The target is ribonuclease P protein component 4 from a Candidatus Woesearchaeota archaeon.

Target sequence: MARRNFDIKGIAKERIMELFKEAEKQFDKHSERSKQYVKISLRLAAKSGIRMPKEIRRSYCRNCKSYLVSGKNSKIRTRKGKLVVSCLVCGSHRRMILKPKV

Starting nanobody, numbered sequentially along the chain: EVQLLESGGGLVQPGGSLRLSCAASGRTFSNANMAWFRQAPGKERELVSEIVLGFATNYADSVKGRFTISRDNSKNTLYLQMNSLKPEDTAVYYCNAGESFSDSGYDYWGQGTLVTVSS

The two are predicted to dock like this:
Amino acid sequence: MARRNFDIKGIAKERIMELFKEAEKQFDKHSERSKQYVKISLRLAAKSGIRMPKEIRRSYCRNCKSYLVSGKNSKIRTRKGKLVVSCLVCGSHRRMILKPKV
Amino acid sequence: EVQLLESGGGLVQPGGSLRLSCAASGRTFSNANMAWFRQAPGKERELVSEIVLGFATNYADSVKGRFTISRDNSKNTLYLQMNSLKPEDTAVYYCNAGESFSDSGYDYWGQGTLVTVSS
Repeated sequence: MARRNFDIKGIAKERIMELFKEAEKQFDKHSERSKQYVKISLRLAAKSGIRMPKEIRRSYCRNCKSYLVSGKNSKIRTRKGKLVVSCLVCGSHRRMILKPKV
Repeated sequence: EVQLLESGGGLVQPGGSLRLSCAASGRTFSNANMAWFRQAPGKERELVSEIVLGFATNYADSVKGRFTISRDNSKNTLYLQMNSLKPEDTAVYYCNAGESFSDSGYDYWGQGTLVTVSS
């Protein structure tokens, strides 16, 4: 009987990280599969009650759900103390606060 | 406390090469997302290259084929090998450890190292 695994949130995080690694591997040949992996990850996060892991927050577009690869379909830059991730697929921008200067 | 220290910048002629290093202290890189950004005078700081997800290397279009990002986990050091340098590569180069590296959820940045490519 396999009842010892009660860390549903930890399992969901690990699964999302696996999906994003696969999204990266599939991107050049099958970008639509990479997008599906992002969508699956978002549903899993919502179902499990977790936020998307910070390791991948810059790797997908919150608007069109595309998997993002810097230098191919996204750009990352800073402006006024914020990190700006631009999705070249849909034209949206996501701004994230940088660490305040010491 | 995490600190990032860049080194290896300098003055180089077009066509030359430089290798930048970023030594981290306070925490190991192991699975961290790491990156190099650069900022030319009057321009926004922009991503040059990154290592994400523990394995994936990405490059801005302007540096593909000329720059190579790598890391040495035993030395806790990130590298940027820059070949075939152009005047357009002149900038202050910054090491970045993404928010996954931080307990606070913020990125860490070094102070930068200046690269000047000029005749």

Every structure and binding effect here is a computational prediction, and none is an experimental measurement.

We begin in the binder's CDR3 with Gly105→Glu, which is predicted to be harmful. Glycine only grazes the target's Lys54, whereas glutamate forms a salt bridge with Arg57. But the binder's backbone hydrogen bond to Lys54 moves from Ser102 to Tyr106, and Tyr106 leaves the target's Pro100. Perhaps disturbing the loop costs more than the bridge earns.

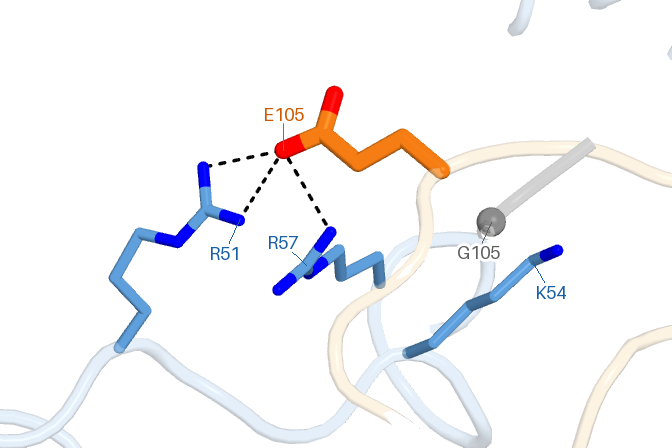
Gly105→Glu with target Arg51, Lys54 and Arg57; in these close-ups the old side chain is gray, the new one orange and the target's residues blue. Each close-up shows one of several predicted models, with close polar atoms joined by dashes; a bond that most other predictions lack is treated as absent in the text.

Phe55→Asp, in CDR2, is expected to reduce affinity sharply. The phenylalanine lies against Lys21, Glu24 and Lys25 on a target helix; with aspartate, no reliable binding arrangement emerges. Those charged residues have long hydrocarbon stems, which a ring can probably cover far better than a short acid.

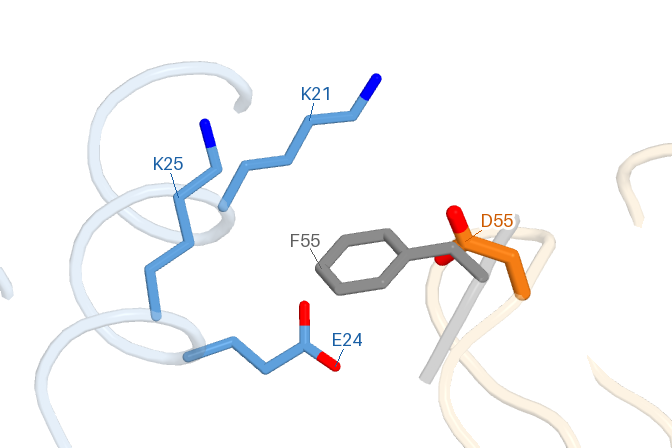
Phe55→Asp with target Lys21, Glu24 and Lys25.

Next, Glu99→Arg in CDR3 is computed to be unfavorable. A salt bridge with the target's Arg57 gives way to neighboring positive charges, a likely penalty. The binder's Tyr106 also loses touch with target Ile97.

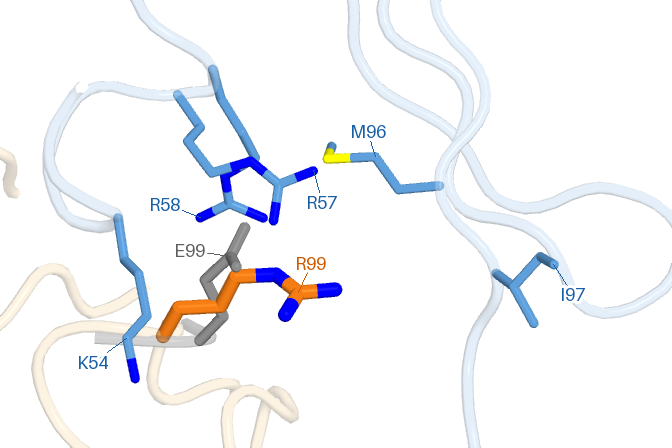
Glu99→Arg with target Lys54, Arg57, Arg58, Met96 and Ile97.

Tyr108→Gln, also in CDR3, outperforms the starting design in silico and becomes the incumbent. Neither side chain keeps a steady hold on the target, and the binder's Ser102 loses its backbone hydrogen bond to target Lys54. The contacts do not explain this gain.

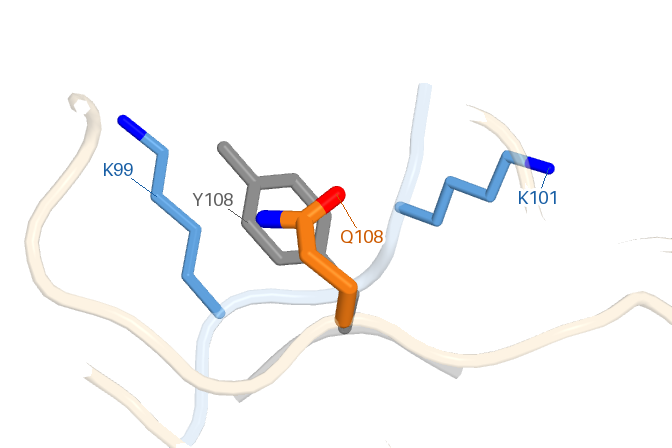
Tyr108→Gln with target Lys99 and Lys101.

With Gln108 in place, we turn to Leu53→His in CDR2, and this variant is expected to be a weaker binder. Leucine nestles against the target's Phe20, Lys21 and Glu24. Histidine gives up Lys21 and adds a hydrogen bond to target Tyr67, which apparently cannot replace leucine's nonpolar fit.

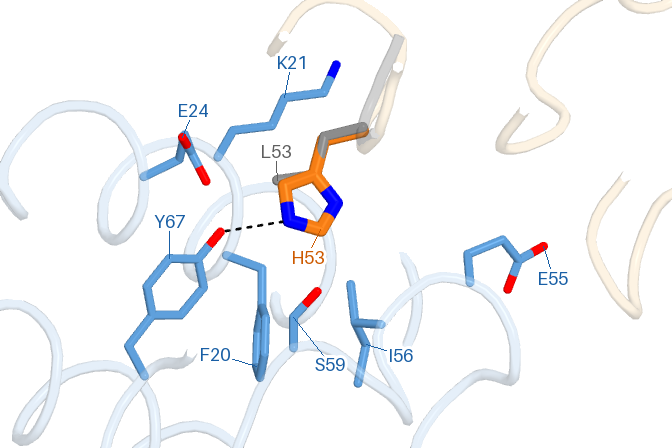
Leu53→His with target Phe20, Lys21, Glu24, Glu55, Ile56, Ser59 and Tyr67.

Back in CDR3, Gly105→Asp underperforms the incumbent in silico. Aspartate turns a glancing contact with target Lys54 into a salt bridge, and the binder's Ser104 gains a backbone hydrogen bond to that lysine. Both acids thus find a partner and still lose, suggesting that the loop benefits from glycine's backbone freedom.

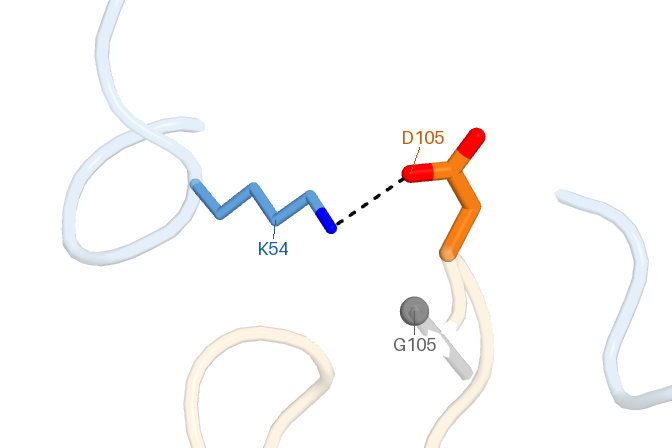
Gly105→Asp with target Lys54.

Asn96→Trp, at the base of CDR3, is predicted to be harmful. Asparagine has no lasting target contact, while tryptophan rests against the target's Arg58. Rings often pair well with arginine, so the contacts leave this loss unexplained.

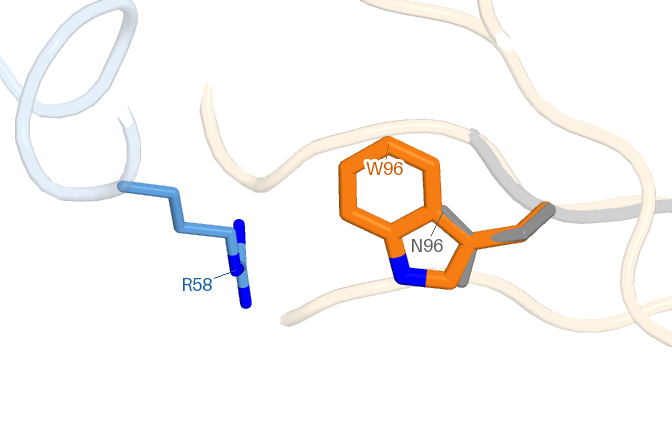
Asn96→Trp with target Arg58.

For Phe55→Leu, the computed effect is strongly unfavorable. The CDR2 ring's contacts with target Lys21, Glu24 and Lys25 are replaced by no trustworthy complex at all. Since leucine fares as badly as aspartate, hydrophobicity alone seems insufficient; the helix appears to need a flat aromatic face.

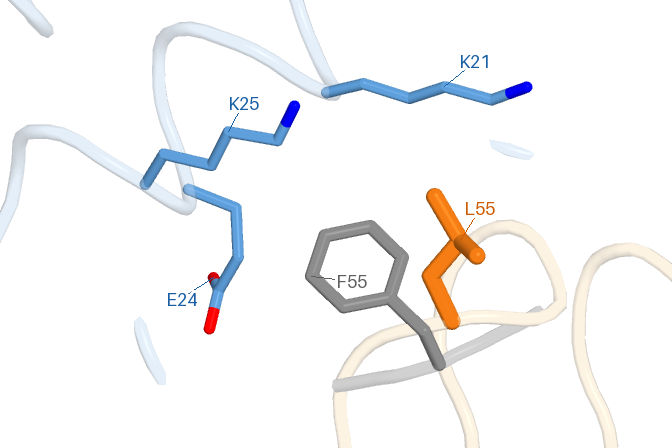
Phe55→Leu with target Lys21, Glu24 and Lys25.

Glu99→Arg returns, now alongside Gln108, and is again expected to reduce affinity. Arginine keeps the contact with target Lys54 but trades the Arg57 salt bridge for a hydrogen bond to the backbone of Ile97. Elsewhere, the binder's Glu50 pairs with target Arg58, and Leu53 leaves target Glu24. The missing Arg57 bridge is common to both attempts, making it the likeliest cause.

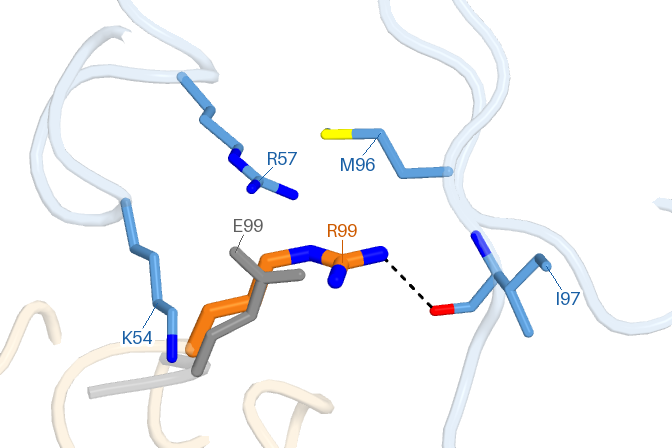
Glu99→Arg with target Lys54, Arg57, Met96 and Ile97.

Moving to CDR1, Asn33→Leu is predicted to be very harmful. Asparagine hydrogen-bonds to the backbone of the target's Glu55. Leucine is similar in size but its side chain cannot make that bond, and no dependable docking is found. This small polar contact may be an anchor.

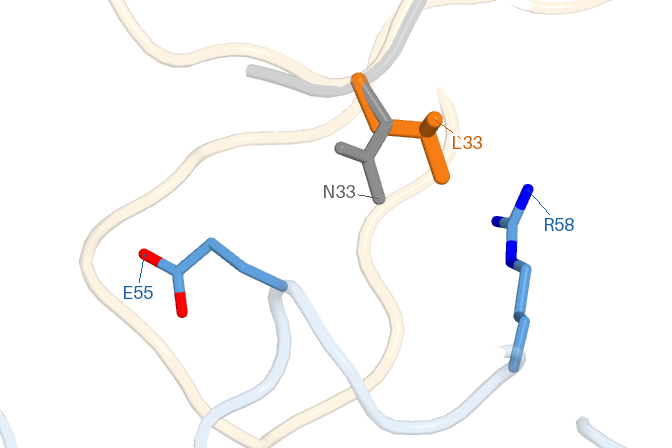
Asn33→Leu, with the variant laid onto the earlier design's pose, beside target Glu55 and Arg58.

Tyr106→Phe in CDR3 is predicted to be harmless but no improvement, so the incumbent stays. Tyrosine lies on the target's Leu98 and Lys99, phenylalanine on Ile97 and Lys99. The ring seems to matter more than its hydroxyl.

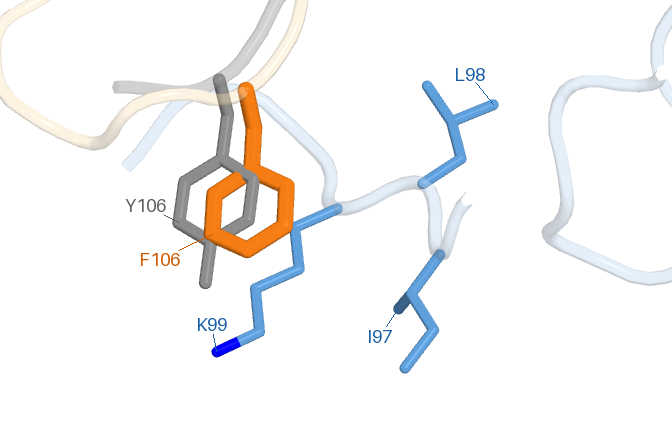
Tyr106→Phe with target Ile97, Leu98 and Lys99.

With Leu53→Val, we expect a much weaker binder. The shorter side chain loses target Phe20, Lys21 and Glu24, and the nanobody shifts. The binder's Phe55 slides from target Lys25 toward Met17 and Phe20, Ala56 leaves target Glu24, and Asn33 loses its hydrogen bond. A new salt bridge from binder Glu50 to target Arg58 does not compensate. Leucine's reach probably helps seat CDR2.

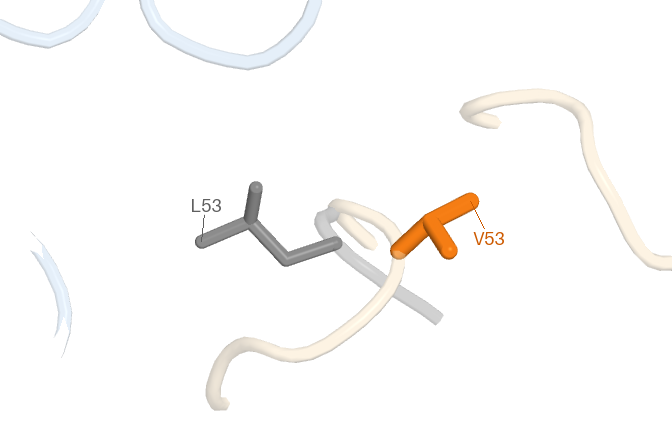
Leu53→Val, with the old binder laid onto the new pose and no target residue close enough to be drawn.

Phe55→Tyr is expected to enhance affinity, and it joins Gln108 in the new incumbent. The ring stays against the target's Lys21 and Glu24, though no longer Lys25, and the residue now hydrogen-bonds to Glu24 and to the backbone of Lys21. Tyrosine plausibly succeeds by keeping the aromatic face that aspartate and leucine lack while adding a hydroxyl suited to this polar surface.

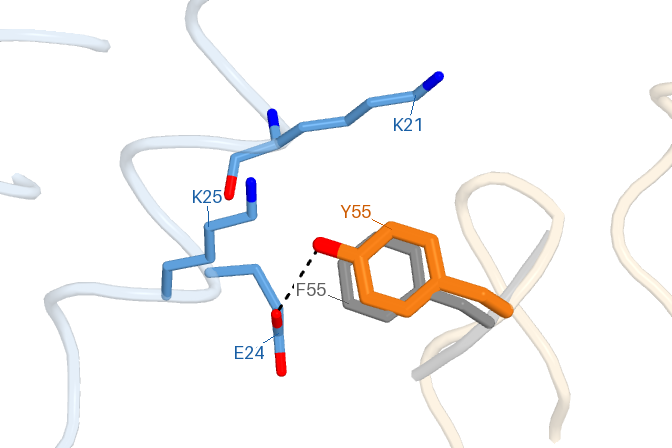
Phe55→Tyr with target Lys21, Glu24 and Lys25.

Nearby, Leu53→Trp underperforms this incumbent by a wide margin in silico. Tryptophan keeps target Phe20 and Lys21, drops Glu24, and reaches Met17 and Ile56. Meanwhile, the binder's Tyr55 loses its packing on the helix and its hydrogen bond to Glu24. The bulky ring seems to displace its neighbor; taken with histidine and valine, this suggests a site that fits leucine closely.

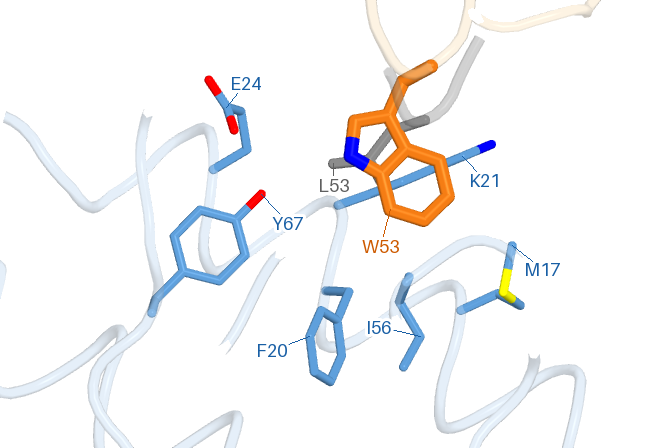
Leu53→Trp with target Met17, Phe20, Lys21, Glu24, Ile56 and Tyr67.

Tyr59→Lys, in CDR2, is computed to be highly unfavorable. Tyrosine just brushes the target's Ser70 and Gly71, whereas the lysine's backbone hydrogen-bonds to theirs. However, the binder's Leu53 moves off target Phe20 and Glu24 onto Met17, Glu55 and Ile56, and Tyr55 loses its hydrogen bond to Glu24. The new bonds appear to come at the expense of the grip on the helix.

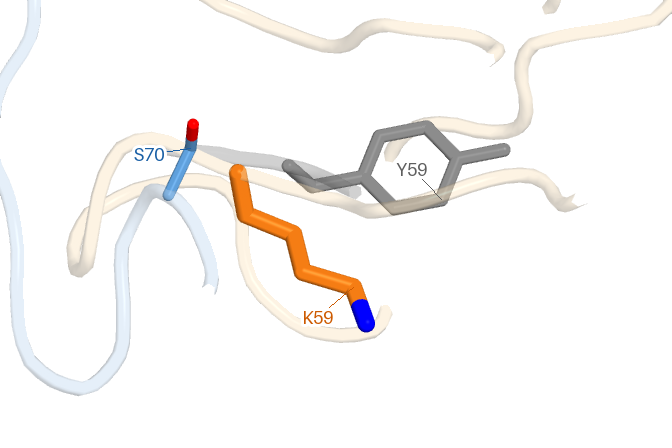
Tyr59→Lys with target Ser70.

We revisit Tyr106→Phe, now with Tyr55 present, and predicted affinity is essentially unchanged. Phenylalanine keeps tyrosine's contacts with target Leu98, Lys99 and Pro100 and adds Ile97. Again the hydroxyl looks dispensable, and the incumbent stands.

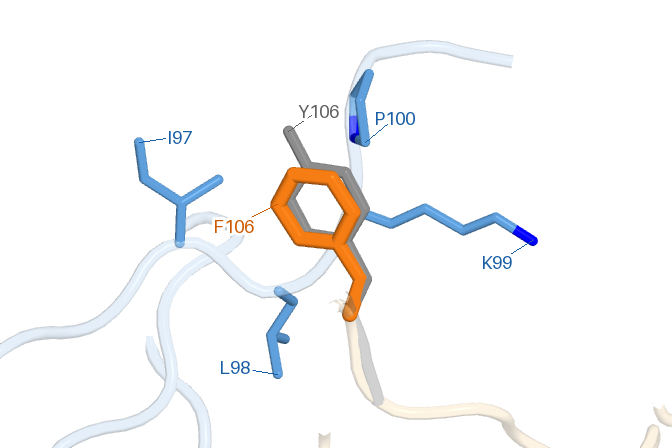
Tyr106→Phe with target Ile97, Leu98, Lys99 and Pro100.

The best design therefore carries Tyr108→Gln and Phe55→Tyr. It is expected to be a much stronger binder than the start, and its interface is modelled with confidence.

Final sequence: EVQLLESGGGLVQPGGSLRLSCAASGRTFSNANMAWFRQAPGKERELVSEIVLGYATNYADSVKGRFTISRDNSKNTLYLQMNSLKPEDTAVYYCNAGESFSDSGYDQWGQGTLVTVSS

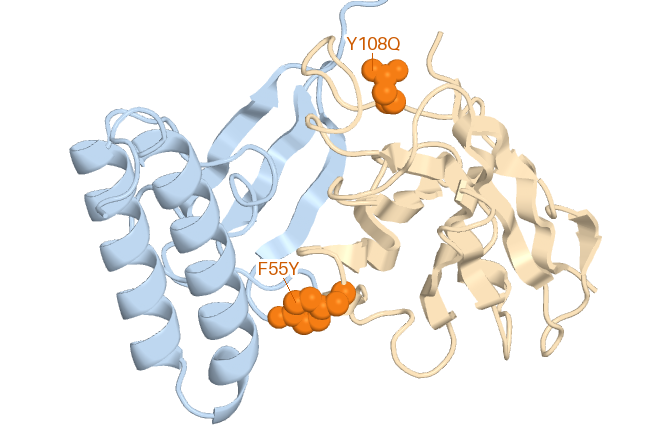
The whole final complex, with the target pale blue, the binder pale orange and the side chains that differ from the start as orange spheres.

So what does this target want? At its helix, around Phe20, Lys21 and Glu24, the predictions favor leucine at binder position 53 and an aromatic ring at 55, preferably tyrosine. At its loop from Lys54 to Arg58, they favor Asn33 for its hydrogen bond to the backbone and an acid at binder position 99, which pairs with Arg57 and Arg58. Against the target's Leu98 to Pro100, binder position 106 takes tyrosine or phenylalanine about equally well. Glutamine is preferred to tyrosine at 108, for reasons that remain unclear.

Other modelled contacts go untested. In the binder's framework, Arg45 and Leu47 pair backbones with the target strand at Thr78 and Ile76, Phe37 and Trp109 add packing, and Glu44 forms salt bridges with target Arg77 and Arg79. The binder's Asp107 pairs with target Arg58, while Glu50, Asn58 and Lys64 meet the target's Ser70 and Gly71.

On the binder, the predictions argue against shrinking or enlarging Leu53, removing the ring at 55, making 33 nonpolar, reversing the charge at 99, and placing acids at 105, tryptophan at 96 or lysine at 59. Above all, they favor preserving the fit against the helix, because new contacts repeatedly fail to make up for disturbing it.